Interviewer: What is the target, and where does the binder sit?

Designer: It is a bacterial ParB-like nuclease domain-containing protein. The binder, a 91-residue minibinder, lies across a site made mostly of helices and loops. All structures and outcomes here are a model's predictions, plausible but untested.

Interviewer: The target sequence is: MSKKKEGQRKHLEPKWKHAPDEHDFPAARDYLALLMEDTEIDAVVEAMAGAETIYKHAKDILRASTLPELPTSNRHVASDLEKIKSSQPLSPILLIRGELSSGIPLVIADGYHRVCAVYSIDENAEVPCRLVGYRKSSLDMTLS

The starting binder, our first baseline, is: GLHAEIRRLFEELYERADYDGPFDNEDAIEAFVNTRGDKNADAALERLRRLRRRGNERAFVRLARVYFRRYAGNPEVIRAIREELERILRR

Predicted structure:
Amino acid sequence: MSKKKEGQRKHLEPKWKHAPDEHDFPAARDYLALLMEDTEIDAVVEAMAGAETIYKHAKDILRASTLPELPTSNRHVASDLEKIKSSQPLSPILLIRGELSSGIPLVIADGYHRVCAVYSIDENAEVPCRLVGYRKSSLDMTLS
Amino acid sequence: GLHAEIRRLFEELYERADYDGPFDNEDAIEAFVNTRGDKNADAALERLRRLRRRGNERAFVRLARVYFRRYAGNPEVIRAIREELERILRR
Repeated sequence: MSKKKEGQRKHLEPKWKHAPDEHDFPAARDYLALLMEDTEIDAVVEAMAGAETIYKHAKDILRASTLPELPTSNRHVASDLEKIKSSQPLSPILLIRGELSSGIPLVIADGYHRVCAVYSIDENAEVPCRLVGYRKSSLDMTLS
Repeated sequence: GLHAEIRRLFEELYERADYDGPFDNEDAIEAFVNTRGDKNADAALERLRRLRRRGNERAFVRLARVYFRRYAGNPEVIRAIREELERILRR
């Protein structure tokens, strides 16, 4: 029911879970394997599981990540939009803080499609996130 | 040829397992490759080899699809992809 004209609903409001889904962590690990070693992944994911939920604007997440906005025709973005339209809650976004001086952008470890879906509705929407720090491991200090 | 063989290997893999869900991150991986990861074919090989060593099958298969298109003309990358896909299918 595409009902902007039904008048009672002026704005789609995403619903959010209070915590990540169990499968979000394996998904994050799968992506982080491109970026870092297993021991570092373990530490980051453990930190995300224990982190406070904070809020960031969708536009700020995409801008800081340097990732493009995926179109609403993308099947995963569309699926997330259907969840929003049917009031199914989305899980929080898993983020790793970037480091500008090192050229490392914000990492969306999980939830890229969810951010794009929410952004397409309102670029200023506040999105719950688990944001953890990227600590330069002793690996960087020993490889030089 | 070798490219057609690899396409069939990918098709066969996807018949056996849904590499796209529930944690389909293909678009994130493609964006990573397009924004940060594509220094050269040697870097691509190192990353594929690392994923193989870790046994991260989903990450390997998803990244290999991107590298198969991007490094289609690099025989070392193409052979590395074929060899691992064949190994996975034999299990």

Binder Phe32 packs on target Leu35. Suppose F32K were present. Would the predicted binding be poorer?

Designer: Yes, far poorer, and the model finds no reliable pose. A charged lysine is probably a bad substitute for a ring against this hydrophobic patch.

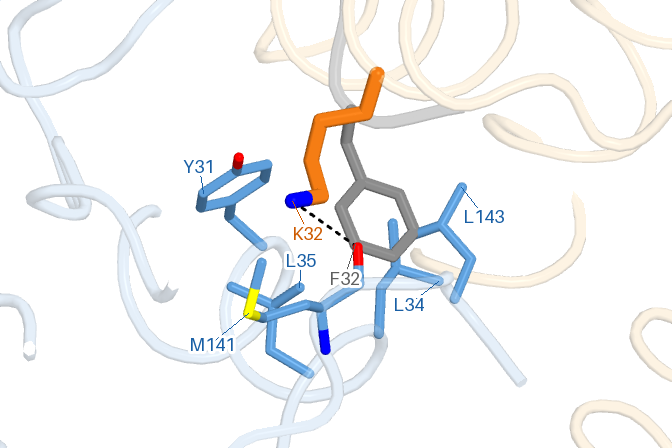
F32K near target Tyr31, Leu34 and Leu35, with the old side chain gray, the new one orange and target residues blue. The close-ups each come from a single predicted structure, whose polar contacts are dashed; the text goes by what most predictions agree on, which may be fewer bonds.

Interviewer: Binder Leu51 rests on target Ala33. Is predicted binding enhanced by L51M?

Designer: No, diminished. Methionine still touches that alanine, but binder Asn25 loses its hydrogen bond to target Asp30. The more flexible side chain may fit less snugly.

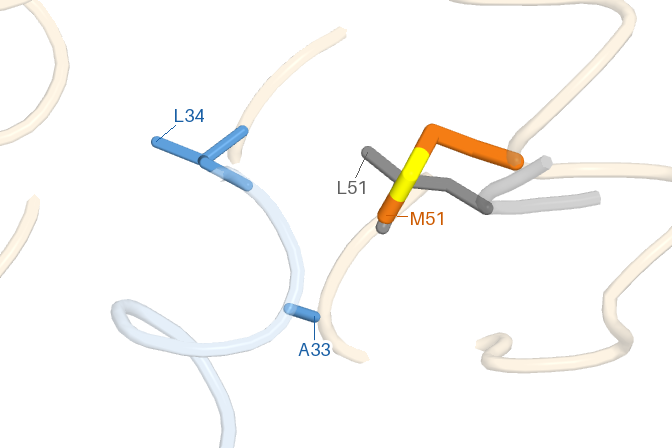
L51M beside target Ala33 and Leu34.

Interviewer: Binder Phe23, in a loop, lies against target Pro26 and Ala27. What's the computed outcome of F23L?

Designer: A large reduction, with no dependable placement of the binder. Staying hydrophobic is apparently not enough here, though the contacts don't reveal why.

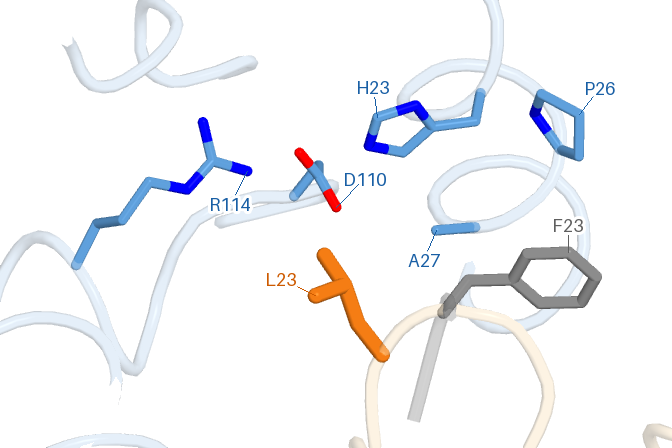
F23L with target His23, Pro26 and Ala27.

Interviewer: Binder Ala28, in the second helix, touches target Tyr31. Is modelled binding impaired by A28E?

Designer: Yes, impaired. Glutamate also reaches target Tyr112, but binder Asp24 and Asn25 lose hydrogen bonds to target His76 and Asp30. Tucking a charge between aromatic rings is probably costly.

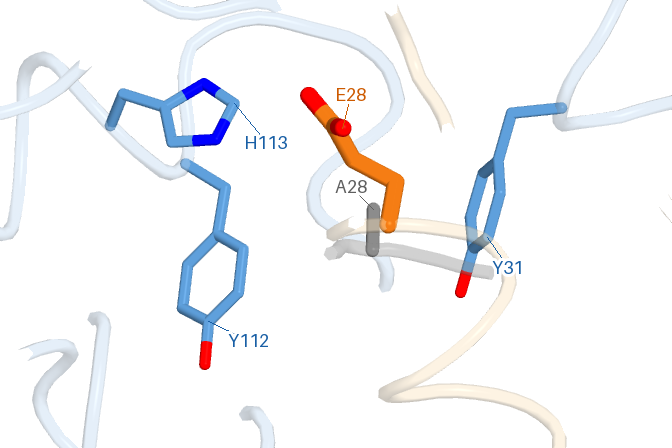
A28E among target Tyr31, Tyr112 and His113.

Interviewer: Binder Ala31 packs on target Tyr112. Explain whether A31I gains or loses predicted affinity against the baseline.

Designer: It loses affinity. Isoleucine meets target Leu67 and Pro68 instead of the tyrosine, which suggests it is too bulky for alanine's niche. A new salt bridge from binder Glu26 to target Arg75 doesn't make up the loss.

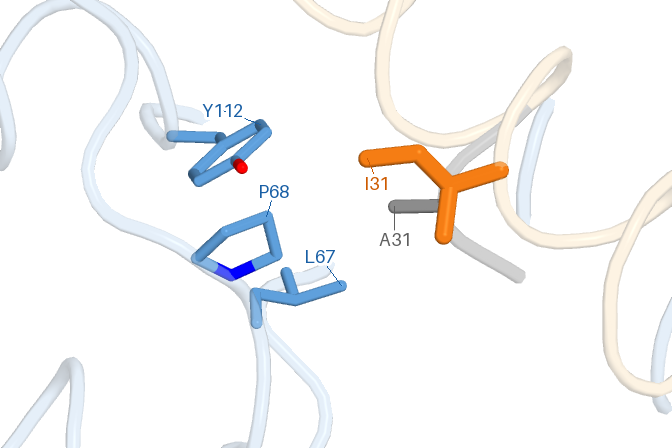
A31I with target Leu67, Pro68 and Tyr112.

Interviewer: Binder Arg36 leans on target Pro105. Suppose the next step introduces R36Y. Would you expect a poorer binder?

Designer: No, about as good as before, so the baseline stays. Tyrosine adds packing on target Leu67 and Met141, while binder Asp27 loses its hydrogen bond to target His113. The gains and losses may cancel.

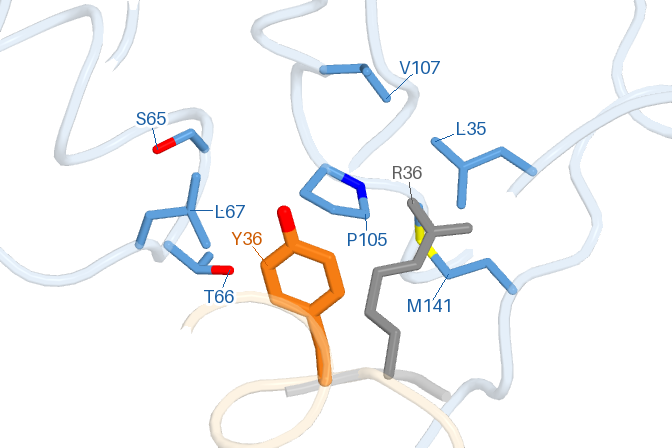
R36Y near target Leu67, Pro105 and Met141.

Interviewer: Binder Ala59, in the fourth helix, only grazes target Ala33. Does A59R enhance computed binding?

Designer: No, it is greatly diminished, and no convincing pose emerges. There is probably too little room for arginine, despite the acidic target residues nearby.

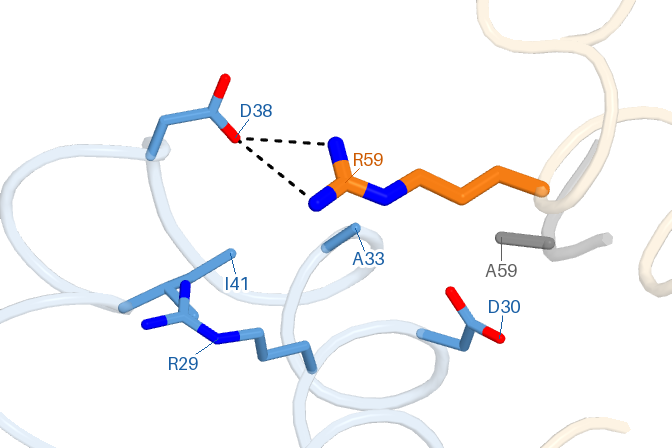
A59R near target Asp30, Ala33 and Asp38.

Interviewer: Back to binder Ala28, against target Tyr31. What's the predicted outcome of A28T?

Designer: A reduction. Threonine keeps that contact, but binder Ile29 comes off the same tyrosine and binder Asn25 loses its bond to target Asp30. Branching next to the backbone may sit awkwardly here.

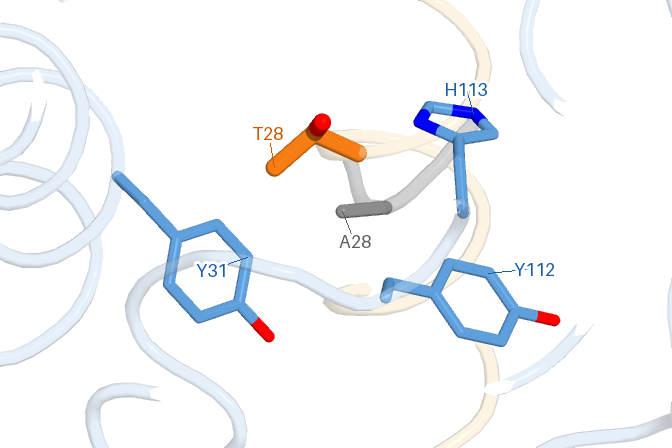
A28T with target Tyr31, Tyr112 and His113.

Interviewer: Does A28L, replacing that same alanine on target Tyr31, impair modelled binding?

Designer: Not at all; it's enhanced, and this becomes the baseline. Leucine packs on both target Tyr31 and Tyr112. It likely succeeds by matching glutamate's reach without the charge, and by branching farther out than threonine.

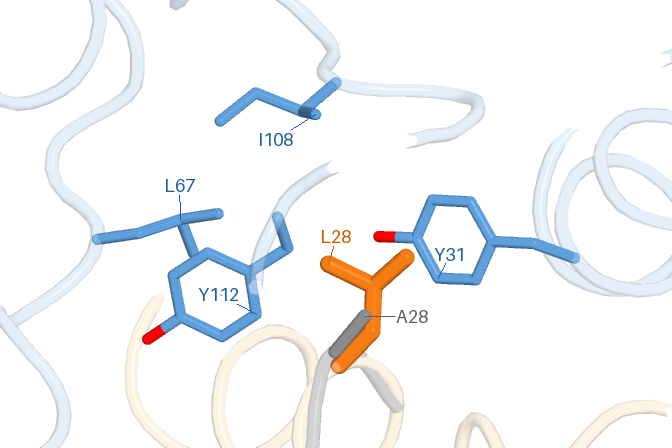
A28L among target Tyr31, Leu67, Ile108 and Tyr112.

Interviewer: Binder Phe23 now touches target Pro26, Ala27 and Asp30. Does F23E gain or lose predicted affinity?

Designer: It gains, and joins Leu28 in the baseline. Glutamate lies against target His23 and Ala27, and binder Asp20 forms a salt bridge with target Arg75. The loop may find a better polar arrangement, with a partner for the histidine that leucine could not supply, although leucine was tried on an earlier baseline.

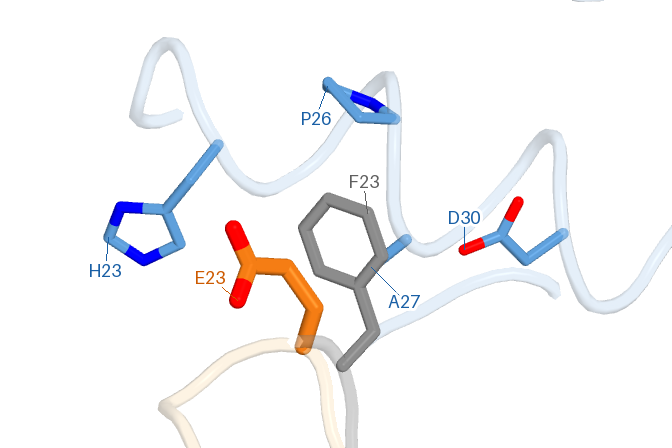
F23E with target His23, Pro26, Ala27 and Asp30.

Interviewer: Binder Arg50, in the third helix, currently forms a salt bridge with target Asp140. With R50Y, would the modelled binding be poorer?

Designer: Yes, much poorer. Tyrosine hydrogen-bonds to target Glu37 but cannot replace the charge pairing. Binder Asp20 and Asp24 also lose links to target Arg75 and His76, so the disturbance seems to spread.

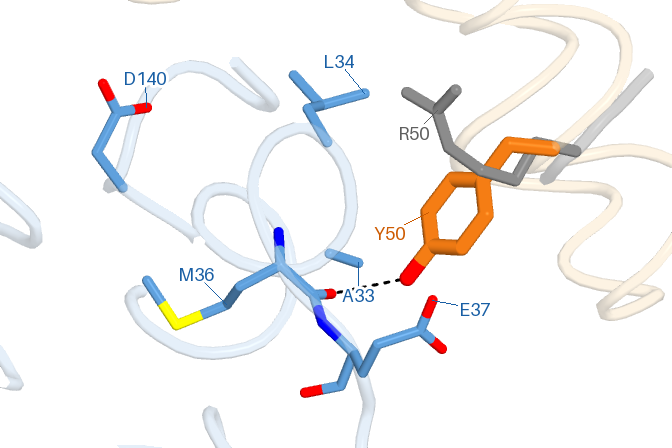
R50Y near target Glu37 and Asp140.

Interviewer: Binder Asp27 packs on target Leu70 and His113, and hydrogen-bonds to that histidine and target Asn74. Is predicted binding enhanced by D27H?

Designer: No, sharply diminished, with no trustworthy pose. A compact carboxylate can accept hydrogen bonds from both partners, a geometry the larger ring probably cannot reproduce.

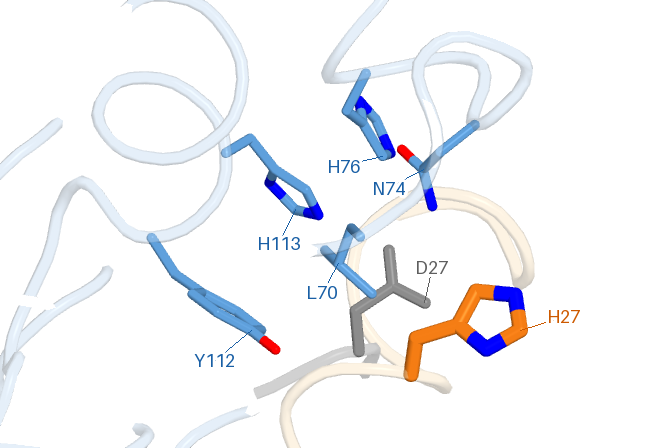
D27H laid onto the earlier design's pose, with target Leu70, Asn74 and His113.

Interviewer: Binder Ala59 now brushes target Asp30, Ala33 and Leu34. What's the computed outcome of A59S?

Designer: An improvement, so the baseline now carries A28L+F23E+A59S. Serine hydrogen-bonds to the backbone of target Asp30, and binder Leu51 gains packing on target Leu34. Unlike arginine, it seems small enough to add a polar contact without crowding.

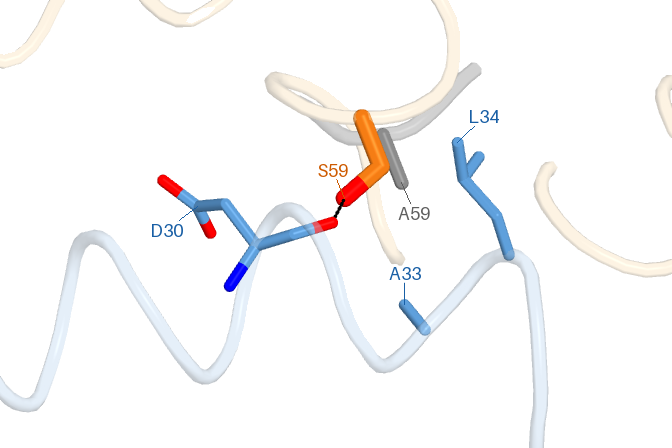
A59S beside target Asp30, Ala33 and Leu34.

Interviewer: Binder Asn25 now makes only glancing contact with target Ala27, Asp30 and Tyr31. Is predicted binding impaired by N25K?

Designer: Yes, severely. Lysine forms a salt bridge with target Asp110 and bonds to the backbone of target Ala109. However, binder Glu23 leaves target His23, and binder Asp20 leaves target Arg75. Accommodating the lysine may displace that loop.

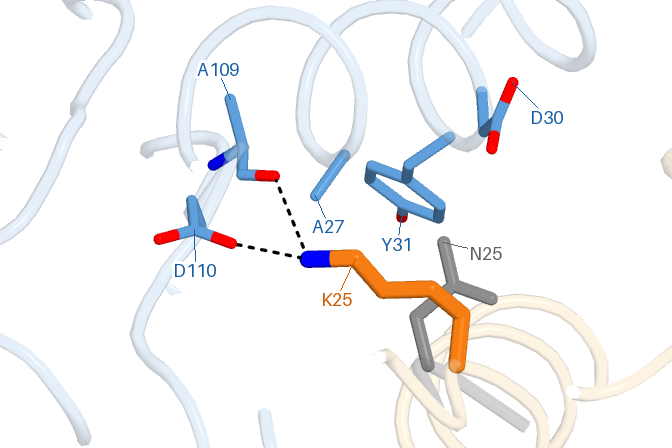
N25K with target Ala27, Ala109 and Asp110.

Interviewer: Binder Asn56, in a loop, packs on target Ala33. Does N56R gain or lose computed affinity?

Designer: Neither; affinity is about the same, and the baseline keeps asparagine. Arginine holds the contact and adds a salt bridge to target Asp38, while binder Arg54 stops packing on target Glu37. Perhaps another arginine is redundant beside this acidic patch.

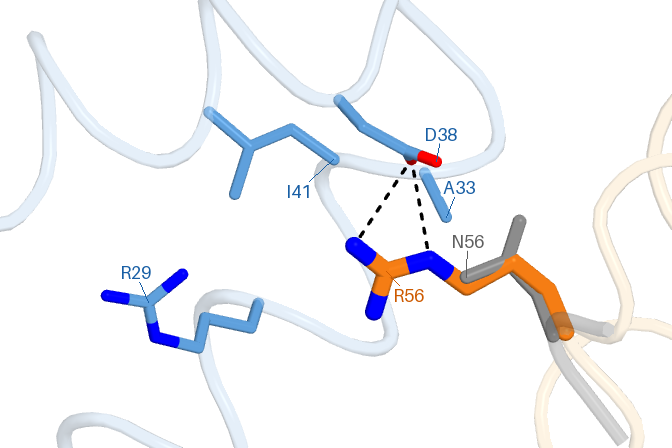
N56R near target Ala33, Asp38 and Ile41.

Interviewer: Binder Leu28 sits against target Tyr31 and Tyr112. Suppose L28I were present. Would you expect a poorer binder?

Designer: Yes, a far poorer one. The pose shifts, isoleucine trades target Tyr112 for His113, and binder Asp20 and Glu23 lose contacts. Isoleucine branches beside the backbone as threonine does, so shape appears to matter as well as hydrophobicity.

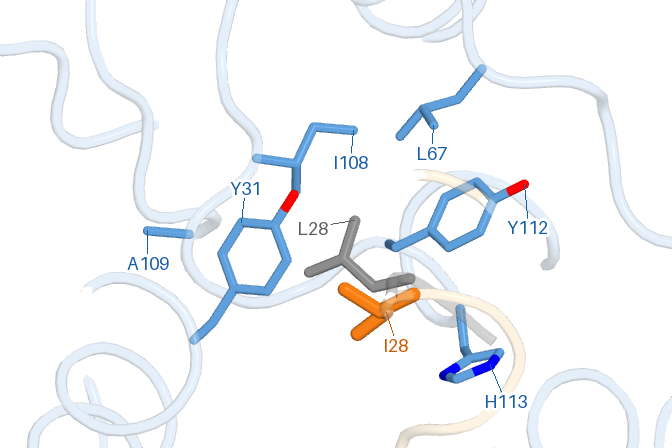
L28I among target Tyr31, Tyr112 and His113.

Interviewer: Binder Thr35 lightly touches target Thr66 and Leu67. Does T35W enhance modelled binding?

Designer: No, it is greatly diminished, and the binder cannot be placed with confidence. A light contact need not mean spare room, and tryptophan probably crowds this target loop.

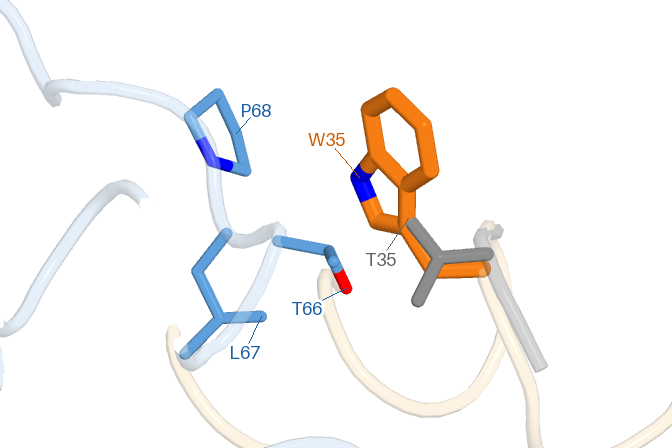
T35W beside target Thr66, Leu67 and Pro68.

Interviewer: Which design comes out best overall?

Designer: The one with A28L+F23E+A59S. It is predicted to bind far better than the start, with a confidently modelled interface. Its sequence is: GLHAEIRRLFEELYERADYDGPEDNEDLIEAFVNTRGDKNADAALERLRRLRRRGNERSFVRLARVYFRRYAGNPEVIRAIREELERILRR

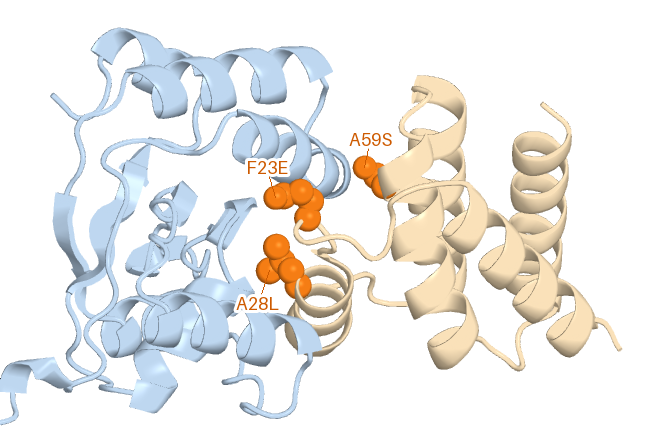
The final complex, with the target pale blue, the binder pale orange and side chains differing from the start as orange spheres.

Interviewer: So what does this target want from a binder?

Designer: The predictions favor a closely fitted hydrophobic face on the binder's second helix. Binder Leu28, Ile29, Ala31 and Phe32 together cover target Tyr31, Leu34, Leu35 and Tyr112. Position 28 does best with leucine, 31 with small alanine, and 32 with its ring retained.

Beside that face they favor acidic side chains. Binder Asp27 bonds to target Asn74 and His113, and binder Asp20 and Asp24 pair with target Arg75. Binder Glu23 hydrogen-bonds to target His23, although it sits near the like charges of target Asp24 and Asp110.

Around target Asp30, Ala33 and Leu34, they favor binder Leu51 for packing and a small hydrogen-bond donor, serine, at 59. Binder Arg54 and Arg58 pair with target Asp38 and Asp30. Binder Arg50 also fares better than tyrosine, though its salt bridge is absent from the final model. Binder positions 36 and 56 tolerate the substitutions tried.

The predictions argue against charge at binder positions 28 and 32, branching beside the backbone at 28, and extra bulk at 27, 31, 35 and 59. They also disfavor lysine at 25, where a new salt bridge comes at the expense of established contacts.